Nanobody mutations against a bacterial DUF2283 domain-containing protein

Target, a DUF2283 domain-containing protein: MAKTLAVTQFIREVCEAAPYLKRLPSHHLWIDYDKEADTLYVSFERPQRATDSVLRDDNVLLRYRGKKLVGITVIGTKPLRIKVNGK

Starting nanobody, numbered sequentially along the chain: QVQLQESGGGLVQAGGSLRLSCKASGIILSDAMTTWYRQAPGKERELVALIEPDGNPATVDSVKGRFTISRDNVQNTVYLEMNNLKPEDTAVYYCNAYVRSIRKHYWGQGTQVTVSS

Predicted complex (target, then binder):
């Protein structure tokens, strides 16, 4: 059944990502993928209490408290979706 | 009932300035991440600037120093101040508000900015 194959694929993907996640600067990771926004939120602290943000040209938002990196947000570049219905 | 209305676009000569407004009704912009995007003819939509619910602004490097994003919580409006405009800034500018607690995007209809040489 396609359901079993899909779970196996998810396991493989998580295992492939694990070495990179272990290298991040925090022992605690909160990862939330917002499918509607196509945006990946990675928090190293909760709450972040960010005081500064830096937006890179590749749409990666770096969130800081003082000089400490407290989160990374990877913003998708999906085509613009607008409400066209009556305008 | 949620609406975002962009305004302030128009035709301007290179080196000029414009201030875009994104006025919201039906949501409170201090609860949202508000983002300005632009799309030039034949090009992909690109992110230009954002302001977070907590008021932290950010702009992409290509417009840093020329564009400033800000929010007026009383008027429930986000602004994009555009200075020293260049022909390559010509695009339709769109406002997006994302309310993360309910995972909903709201989009305006866009406002045209045309910078002549």
């Amino acid at each position: 059944m396609a359901k079993t194959l899909a779970v196996t694929q998810f396991i493989r993907e998580v295992c492939e990502a694990a070495p990179y996640l272990k290298r991040l600067p925090s022992h605690h990771l909160w990862i939330d993928y917002d499918k509607e926004a196509d945006t990946l939120y990675v928090s190293f602290e909760r709450p972040q209490r960010a005081t500064d943000s830096v937006l890179r040209d590749d749409n990666v938002l770096l969130r800081y408290r003082g000089k400490k990196l407290v989160g990374i947000t990877v913003i998708g570049t999906k085509p613009l979706r607008i409400k066209v219905n009556g305008k | 009932q949620v609406q975002l209305q962009e305004s302030g676009g128009g035709l301007v000569q290179a080196g000029g300035s414009l201030r875009l407004s994104c006025k919201a009704s039906g949501i409170i912009l201090s609860d949202a991440m508000t983002t300005w995007y632009r799309q030039a003819p034949g090009k992909e939509r690109e992110l230009v600037a954002l302001i977070e619910p907590d008021g932290n602004p950010a702009t992409v490097d290509s417009v840093k120093g020329r564009f400033t994003i800000s929010r007026d919580n009383v008027q429930n409006t986000v602004y994009l101040e555009m200075n020293n405009l260049k022909p390559e800034d010509t695009a339709v500018y769109y406002c997006n508000a994302y309310v993360r607690s309910i995972r909903k995007h709201y989009w305006g209809q866009g406002t045209q900015v045309t910078v002549s040489s």

All structures and changes in binding described here were computed, not measured.

The first mutation, R100W in the binder's CDR3, was a predicted setback. Arg100 had formed a salt bridge with target Asp32 and rested against target Tyr41. Tryptophan cannot pair with an acid in that way, but it could not be placed reliably in the model, so its contacts remained unknown.

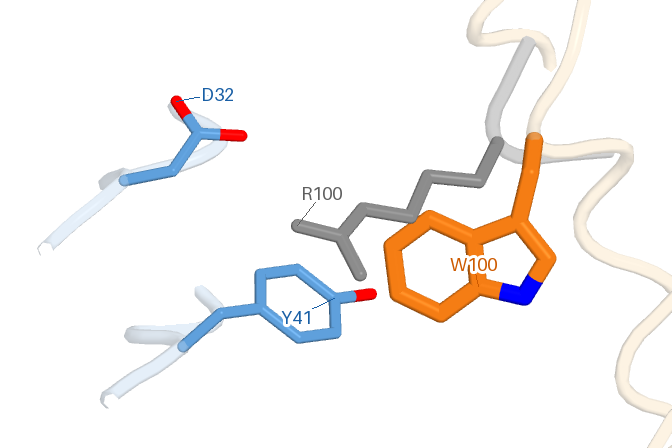
R100W laid onto the parent's pose near target Asp32 and Tyr41, with the old side chain gray, the new one orange and target residues blue. Here and below, any dashes link polar atoms that lie close in one sampled model; a bond that most other predictions lack is treated as absent in the text.

N56L, in CDR2, gave better predicted binding than the parent sequence. Asn56 had touched target Thr51 and Asp52 and hydrogen-bonded to the backbone of target Ala50. Leucine gave up that bond and lay against all three residues, which suggested that nonpolar contact served well here, although the whole pose also shifted. This mutant became the parent sequence.

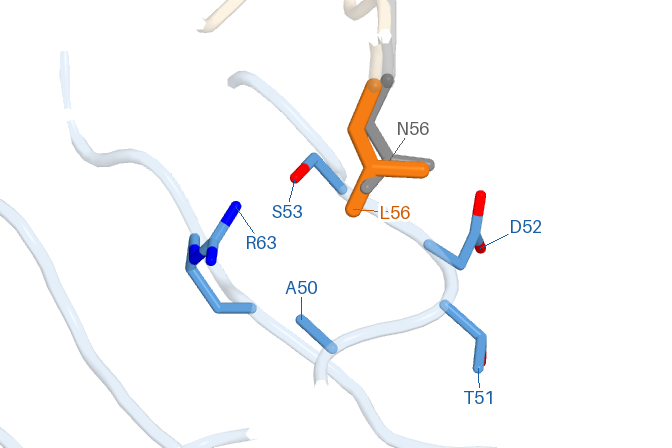
N56L with target Ala50, Thr51, Asp52, Ser53 and Arg63.

With E52D in CDR2, affinity probably sank below that of the parent sequence. Glu52 had contacted target Leu61 and Arg63, making a salt bridge with the arginine. Aspartate, one carbon shorter, kept the bridge but lost the packing against both, so reach seemed to matter.

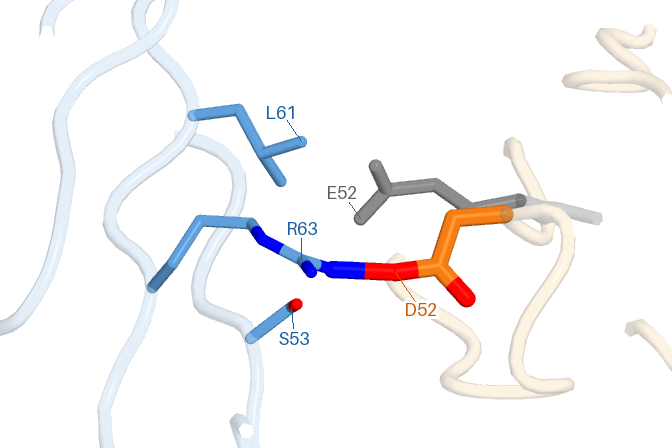
E52D with target Ser53, Leu61 and Arg63.

E52L likely left complex formation unaffected and was not kept. Leucine lost the salt bridge yet preserved the packing against target Leu61 and Arg63. Read alongside the aspartate mutant, this implied that filling the space counted for more than carrying the charge.

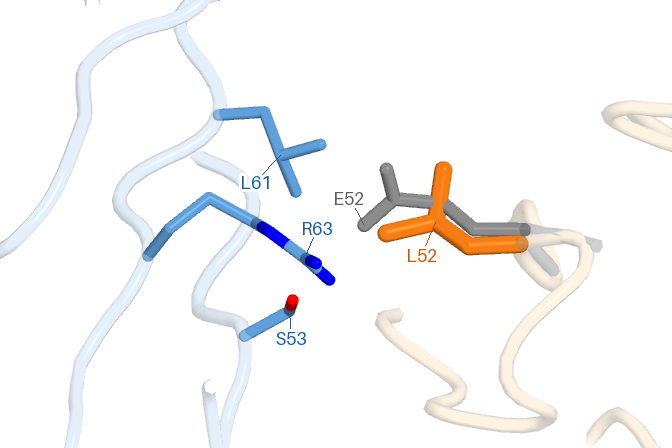
E52L with target Ser53, Leu61 and Arg63.

Against the parent sequence, L50Y in CDR2 was predicted to make a far poorer binder. Leu50 had nestled against target Leu55 and Leu61, a hydrophobic patch on the target's strands. The model gave no dependable placement for tyrosine, whose large ring and polar hydroxyl may have suited that patch badly.

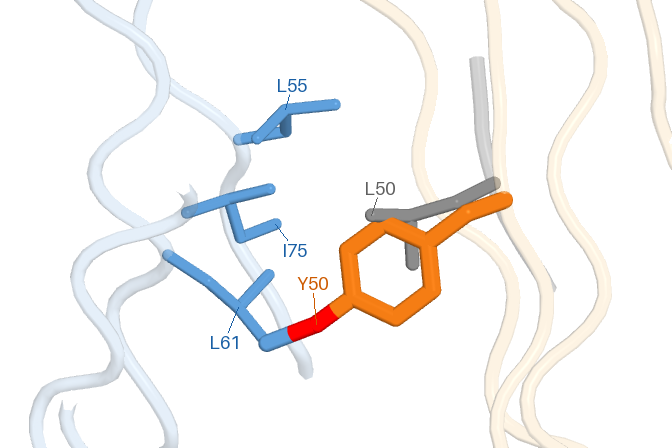
L50Y with target Leu55, Leu61 and Ile75.

H105Q, in CDR3, was a computed improvement. His105 had hydrogen-bonded to the backbone of target Glu36, in a loop. Glutamine kept that bond and also lay against Glu36, perhaps helped by its flexibility. The pose shifted too, bringing binder Met33 onto target Ile75 and restoring a salt bridge between binder Arg103 and target Asp32. The mutation was carried forward.

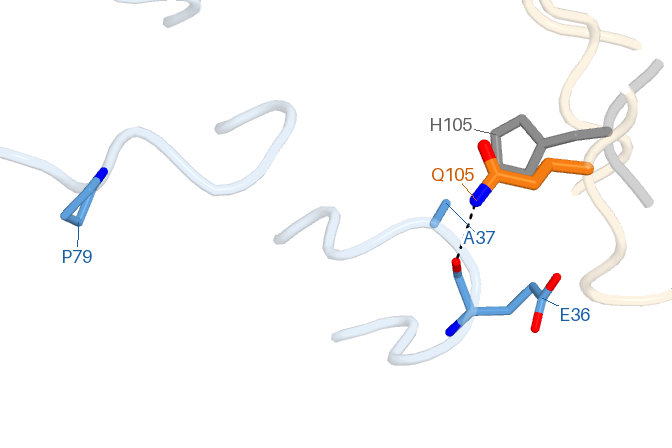
H105Q with target Glu36, Ala37 and Pro79.

Q105S bound worse than the new parent sequence in the prediction. Serine still touched target Glu36 and bonded to it through the binder's main chain, but the side-chain bond to the target backbone was gone, plausibly because serine was too short. Binder Tyr98 also lost its hydrogen bond to target Asp34.

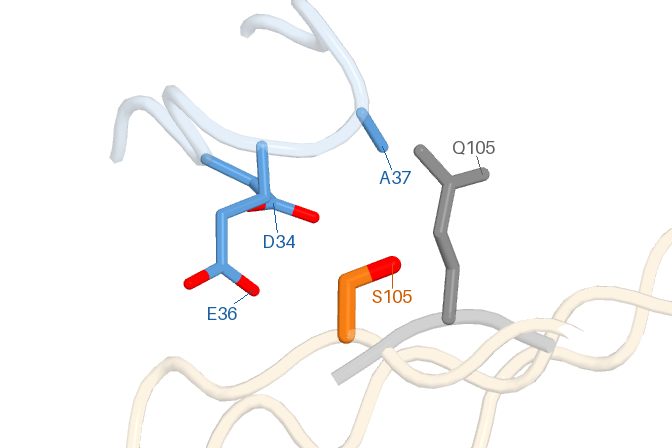
Q105S with target Asp34, Glu36 and Ala37.

Y98Q, also in CDR3, probably raised affinity above that of the parent sequence. Tyr98 had hydrogen-bonded to target Asp34 and touched target Ala37 and Tyr41. Glutamine retained only the Ala37 contact and found a new hydrogen bond to target Thr39. Nearby, binder Gln105 reached Ala37, while binder Arg103 exchanged a salt bridge with Asp34 for a bond to the backbone of target Tyr33. The slimmer side chain may have let the loop settle more comfortably. Y98Q joined the parent sequence.

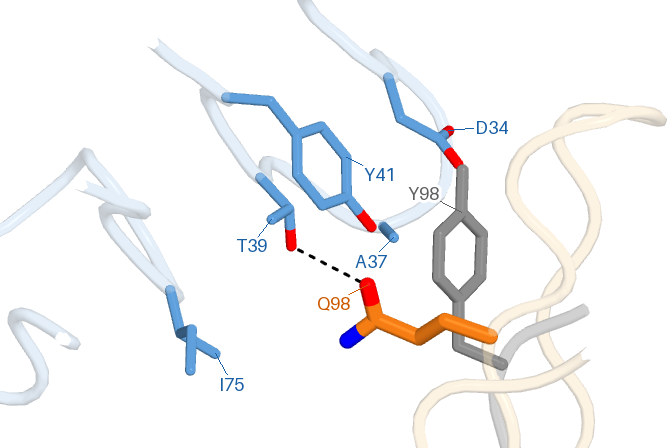
Y98Q with target Asp34, Ala37, Thr39, Tyr41 and Ile75.

M33W, in CDR1, likely disfavored complex formation. Met33 had leaned on target Ile75, whereas tryptophan left it for target Tyr41, Leu61 and Thr73. Touching more residues was no advantage, possibly because the rigid ring fitted less well than pliable methionine.

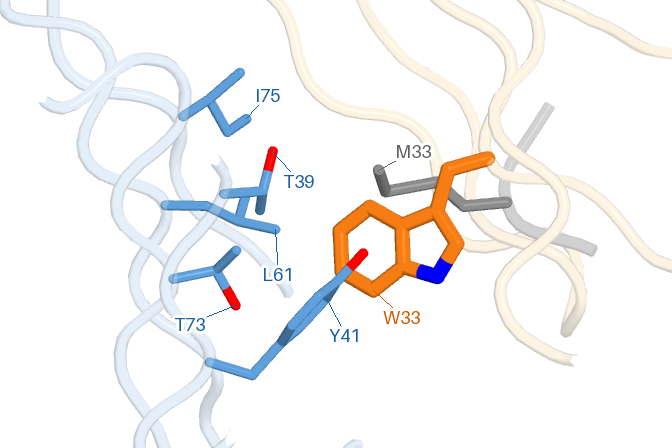
M33W with target Thr39, Tyr41, Leu61, Thr73 and Ile75.

L56E was predicted to leave the nanobody a poorer binder. Glutamate lost leucine's contact with target Ala50. It gained a hydrogen bond to the backbone of target Asp52, but put its negative charge close to that residue's own, and the repulsion probably outweighed the bond.

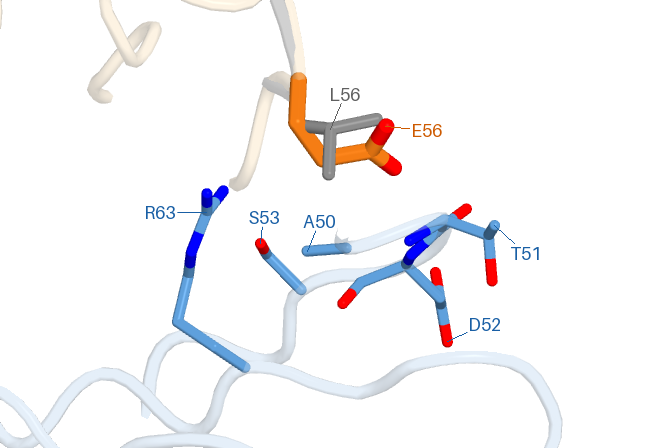
L56E with target Ala50, Thr51, Asp52, Ser53 and Arg63.

A58W, in CDR2, was a large setback in the model. Ala58 had sat against target Ser53 and Leu55. Tryptophan kept only Leu55, while binder Leu50 lost that residue and binder Leu47, in the framework, lost target Asn59 and Ile75. The bulky ring apparently wedged the surfaces apart.

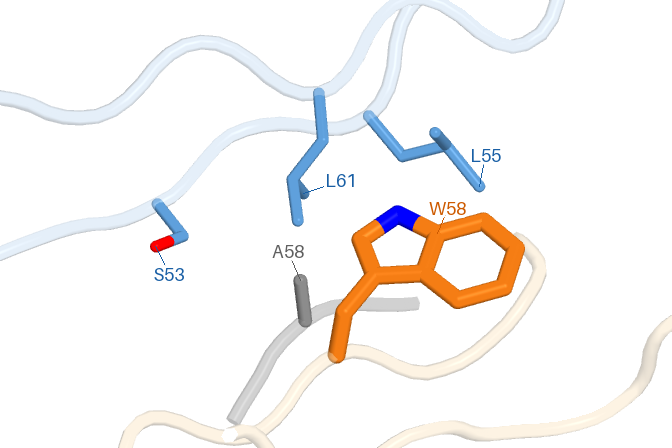
A58W with target Ser53, Leu55 and Leu61.

R100K came out equivalent to the parent sequence in predicted binding and was not adopted. Lysine preserved both the salt bridge to target Asp32 and the contact with target Tyr41. Given the tryptophan result, a long, positively charged side chain seemed to be what this site favored.

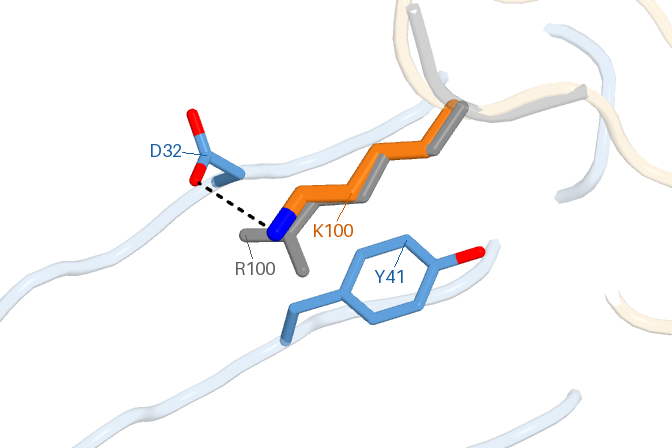
R100K with target Asp32 and Tyr41.

With T59V in CDR2, affinity probably stayed level, and the parent sequence was retained. Threonine and valine, similar in shape, each only grazed target Leu55, so removing the hydroxyl had little at the interface to disturb.

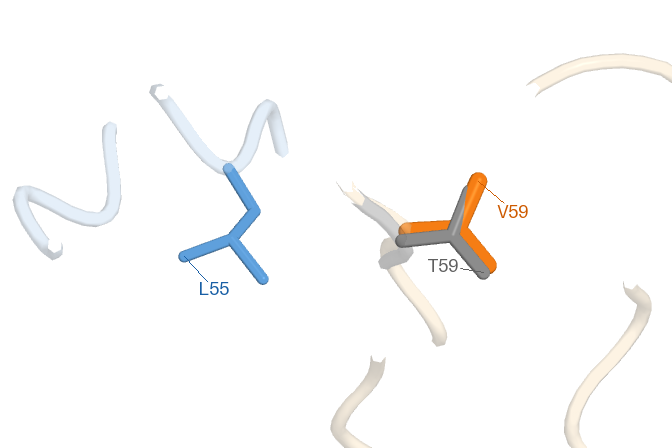
T59V with target Leu55.

K104R, in CDR3, likely made no difference to complex formation and was also set aside. Either basic residue formed a salt bridge with target Glu36. Binder Gln105 lost its main-chain bond to Glu36, with no evident cost.

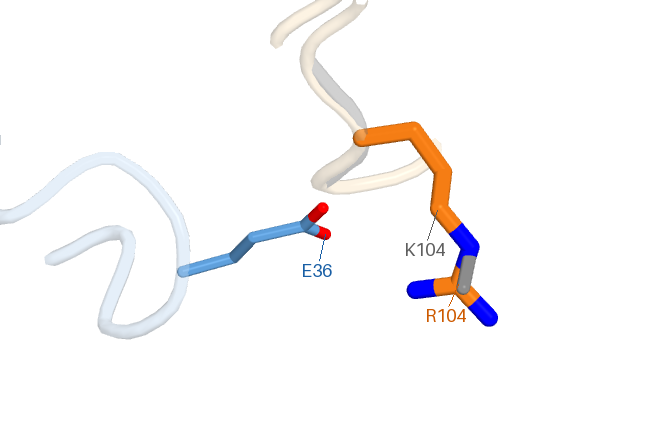
K104R with target Glu36.

Relative to the parent sequence, L56F was expected to weaken binding. Phenylalanine touched target Ala50, Thr51 and Asp52 just as leucine had, but binder Ala58 lost contact with target Ser53. The local contacts explained little, though the stiff ring may have nudged the loop out of place.

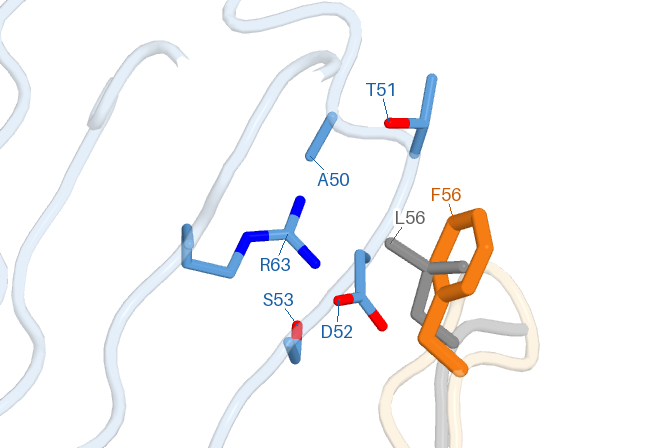
L56F with target Ala50, Thr51, Asp52, Ser53 and Arg63.

L50I was a neutral change in the calculation and was not kept. Isoleucine held on to target Leu61 but not Leu55, while binder Ala58 picked up target Val54. An aliphatic residue of the same size appeared to be an adequate substitute.

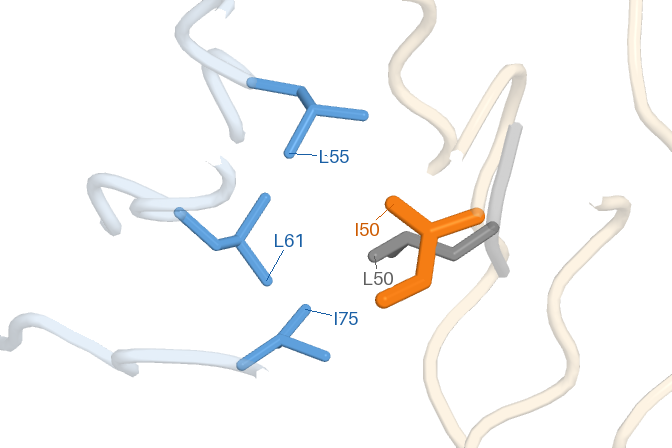
L50I with target Leu55, Leu61 and Ile75.

A58R was modelled as binding far worse than the parent sequence. Arginine kept alanine's contacts and added a salt bridge to target Asp52 and hydrogen bonds to target Ser53. However, binder Leu47 came off target Leu55, and binder Glu52 no longer lay against target Arg63. As with tryptophan, a large residue here seemed to disrupt its neighbors, and attractive new bonds did not compensate.

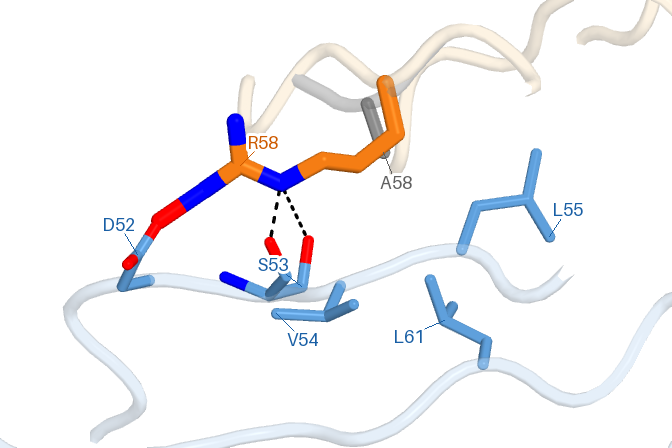
A58R with target Asp52, Ser53, Val54, Leu55 and Leu61.

L50K probably dropped affinity far below that of the parent sequence. Lysine touched target Leu61 and lost Leu55, but isoleucine had done the same harmlessly. The likelier cause was therefore the cost of placing a charge against a hydrophobic patch.

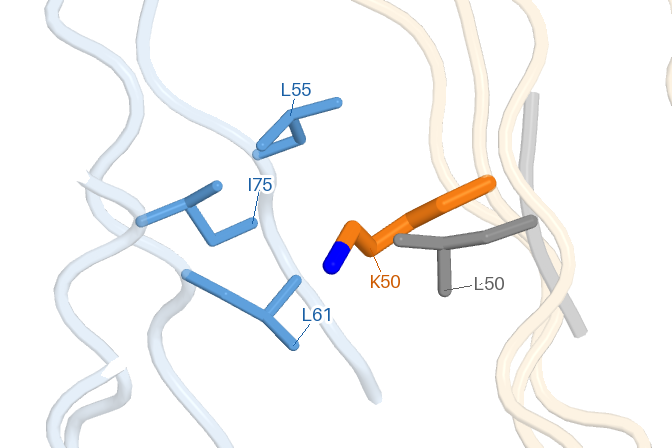
L50K with target Leu55, Leu61 and Ile75.

L56R likely left complex formation about as favorable as before, so leucine stayed. Arginine maintained contact with target Ala50, Thr51 and Asp52 and added hydrogen bonds to the Ala50 backbone and target Ser53. It also brought positive charge near target Arg63, which lost its salt bridge to binder Asp54. These gains and losses may have cancelled.

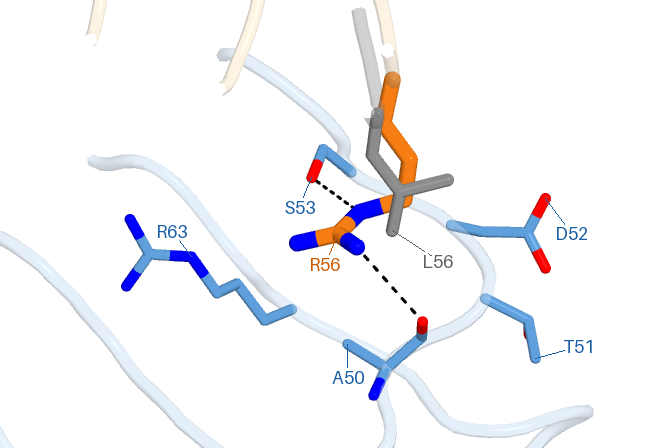
L56R with target Ala50, Thr51, Asp52, Ser53 and Arg63.

The best design overall carried N56L, Y98Q and H105Q. It was predicted to bind far better than the starting nanobody, with moderate confidence in the modelled interface.

Final sequence: QVQLQESGGGLVQAGGSLRLSCKASGIILSDAMTTWYRQAPGKERELVALIEPDGLPATVDSVKGRFTISRDNVQNTVYLEMNNLKPEDTAVYYCNAQVRSIRKQYWGQGTQVTVSS

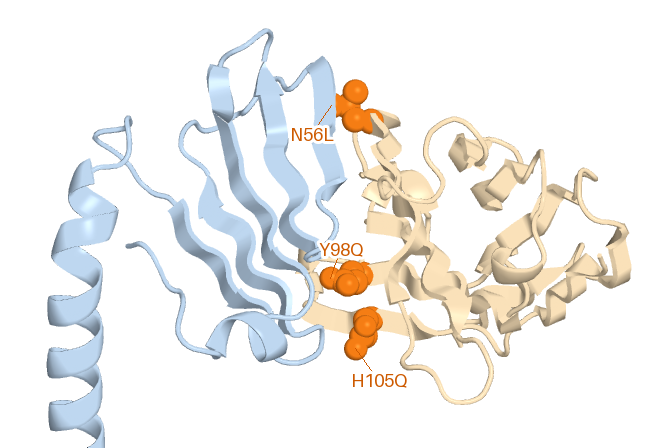
The whole final complex, with the target pale blue, the binder pale orange and side chains that differ from the start as orange spheres.

The predictions favored a close, nonpolar fit over target Leu55, Leu61 and Ile75. On the binder, that meant leucine or isoleucine at 50, a small alanine at 58 and methionine rather than tryptophan at 33, with framework Leu47 and Val60 supplying contacts that were never varied. Position 52 did best with enough reach to meet target Leu61 and Arg63, charged or not. Position 56 favored leucine or arginine lying along target Ala50 to Asp52.

At the target's acidic Asp32 and Glu36, the predictions favored a basic and polar CDR3: arginine or lysine at binder positions 100 and 104, alongside Arg103, and glutamines at 98 and 105 to bond with target Thr39 and the Glu36 backbone. They argued most strongly against bulk at binder position 58 and tyrosine or lysine at 50, and also against glutamate or phenylalanine at 56, tryptophan at 100, and shortened side chains at 52 and 105.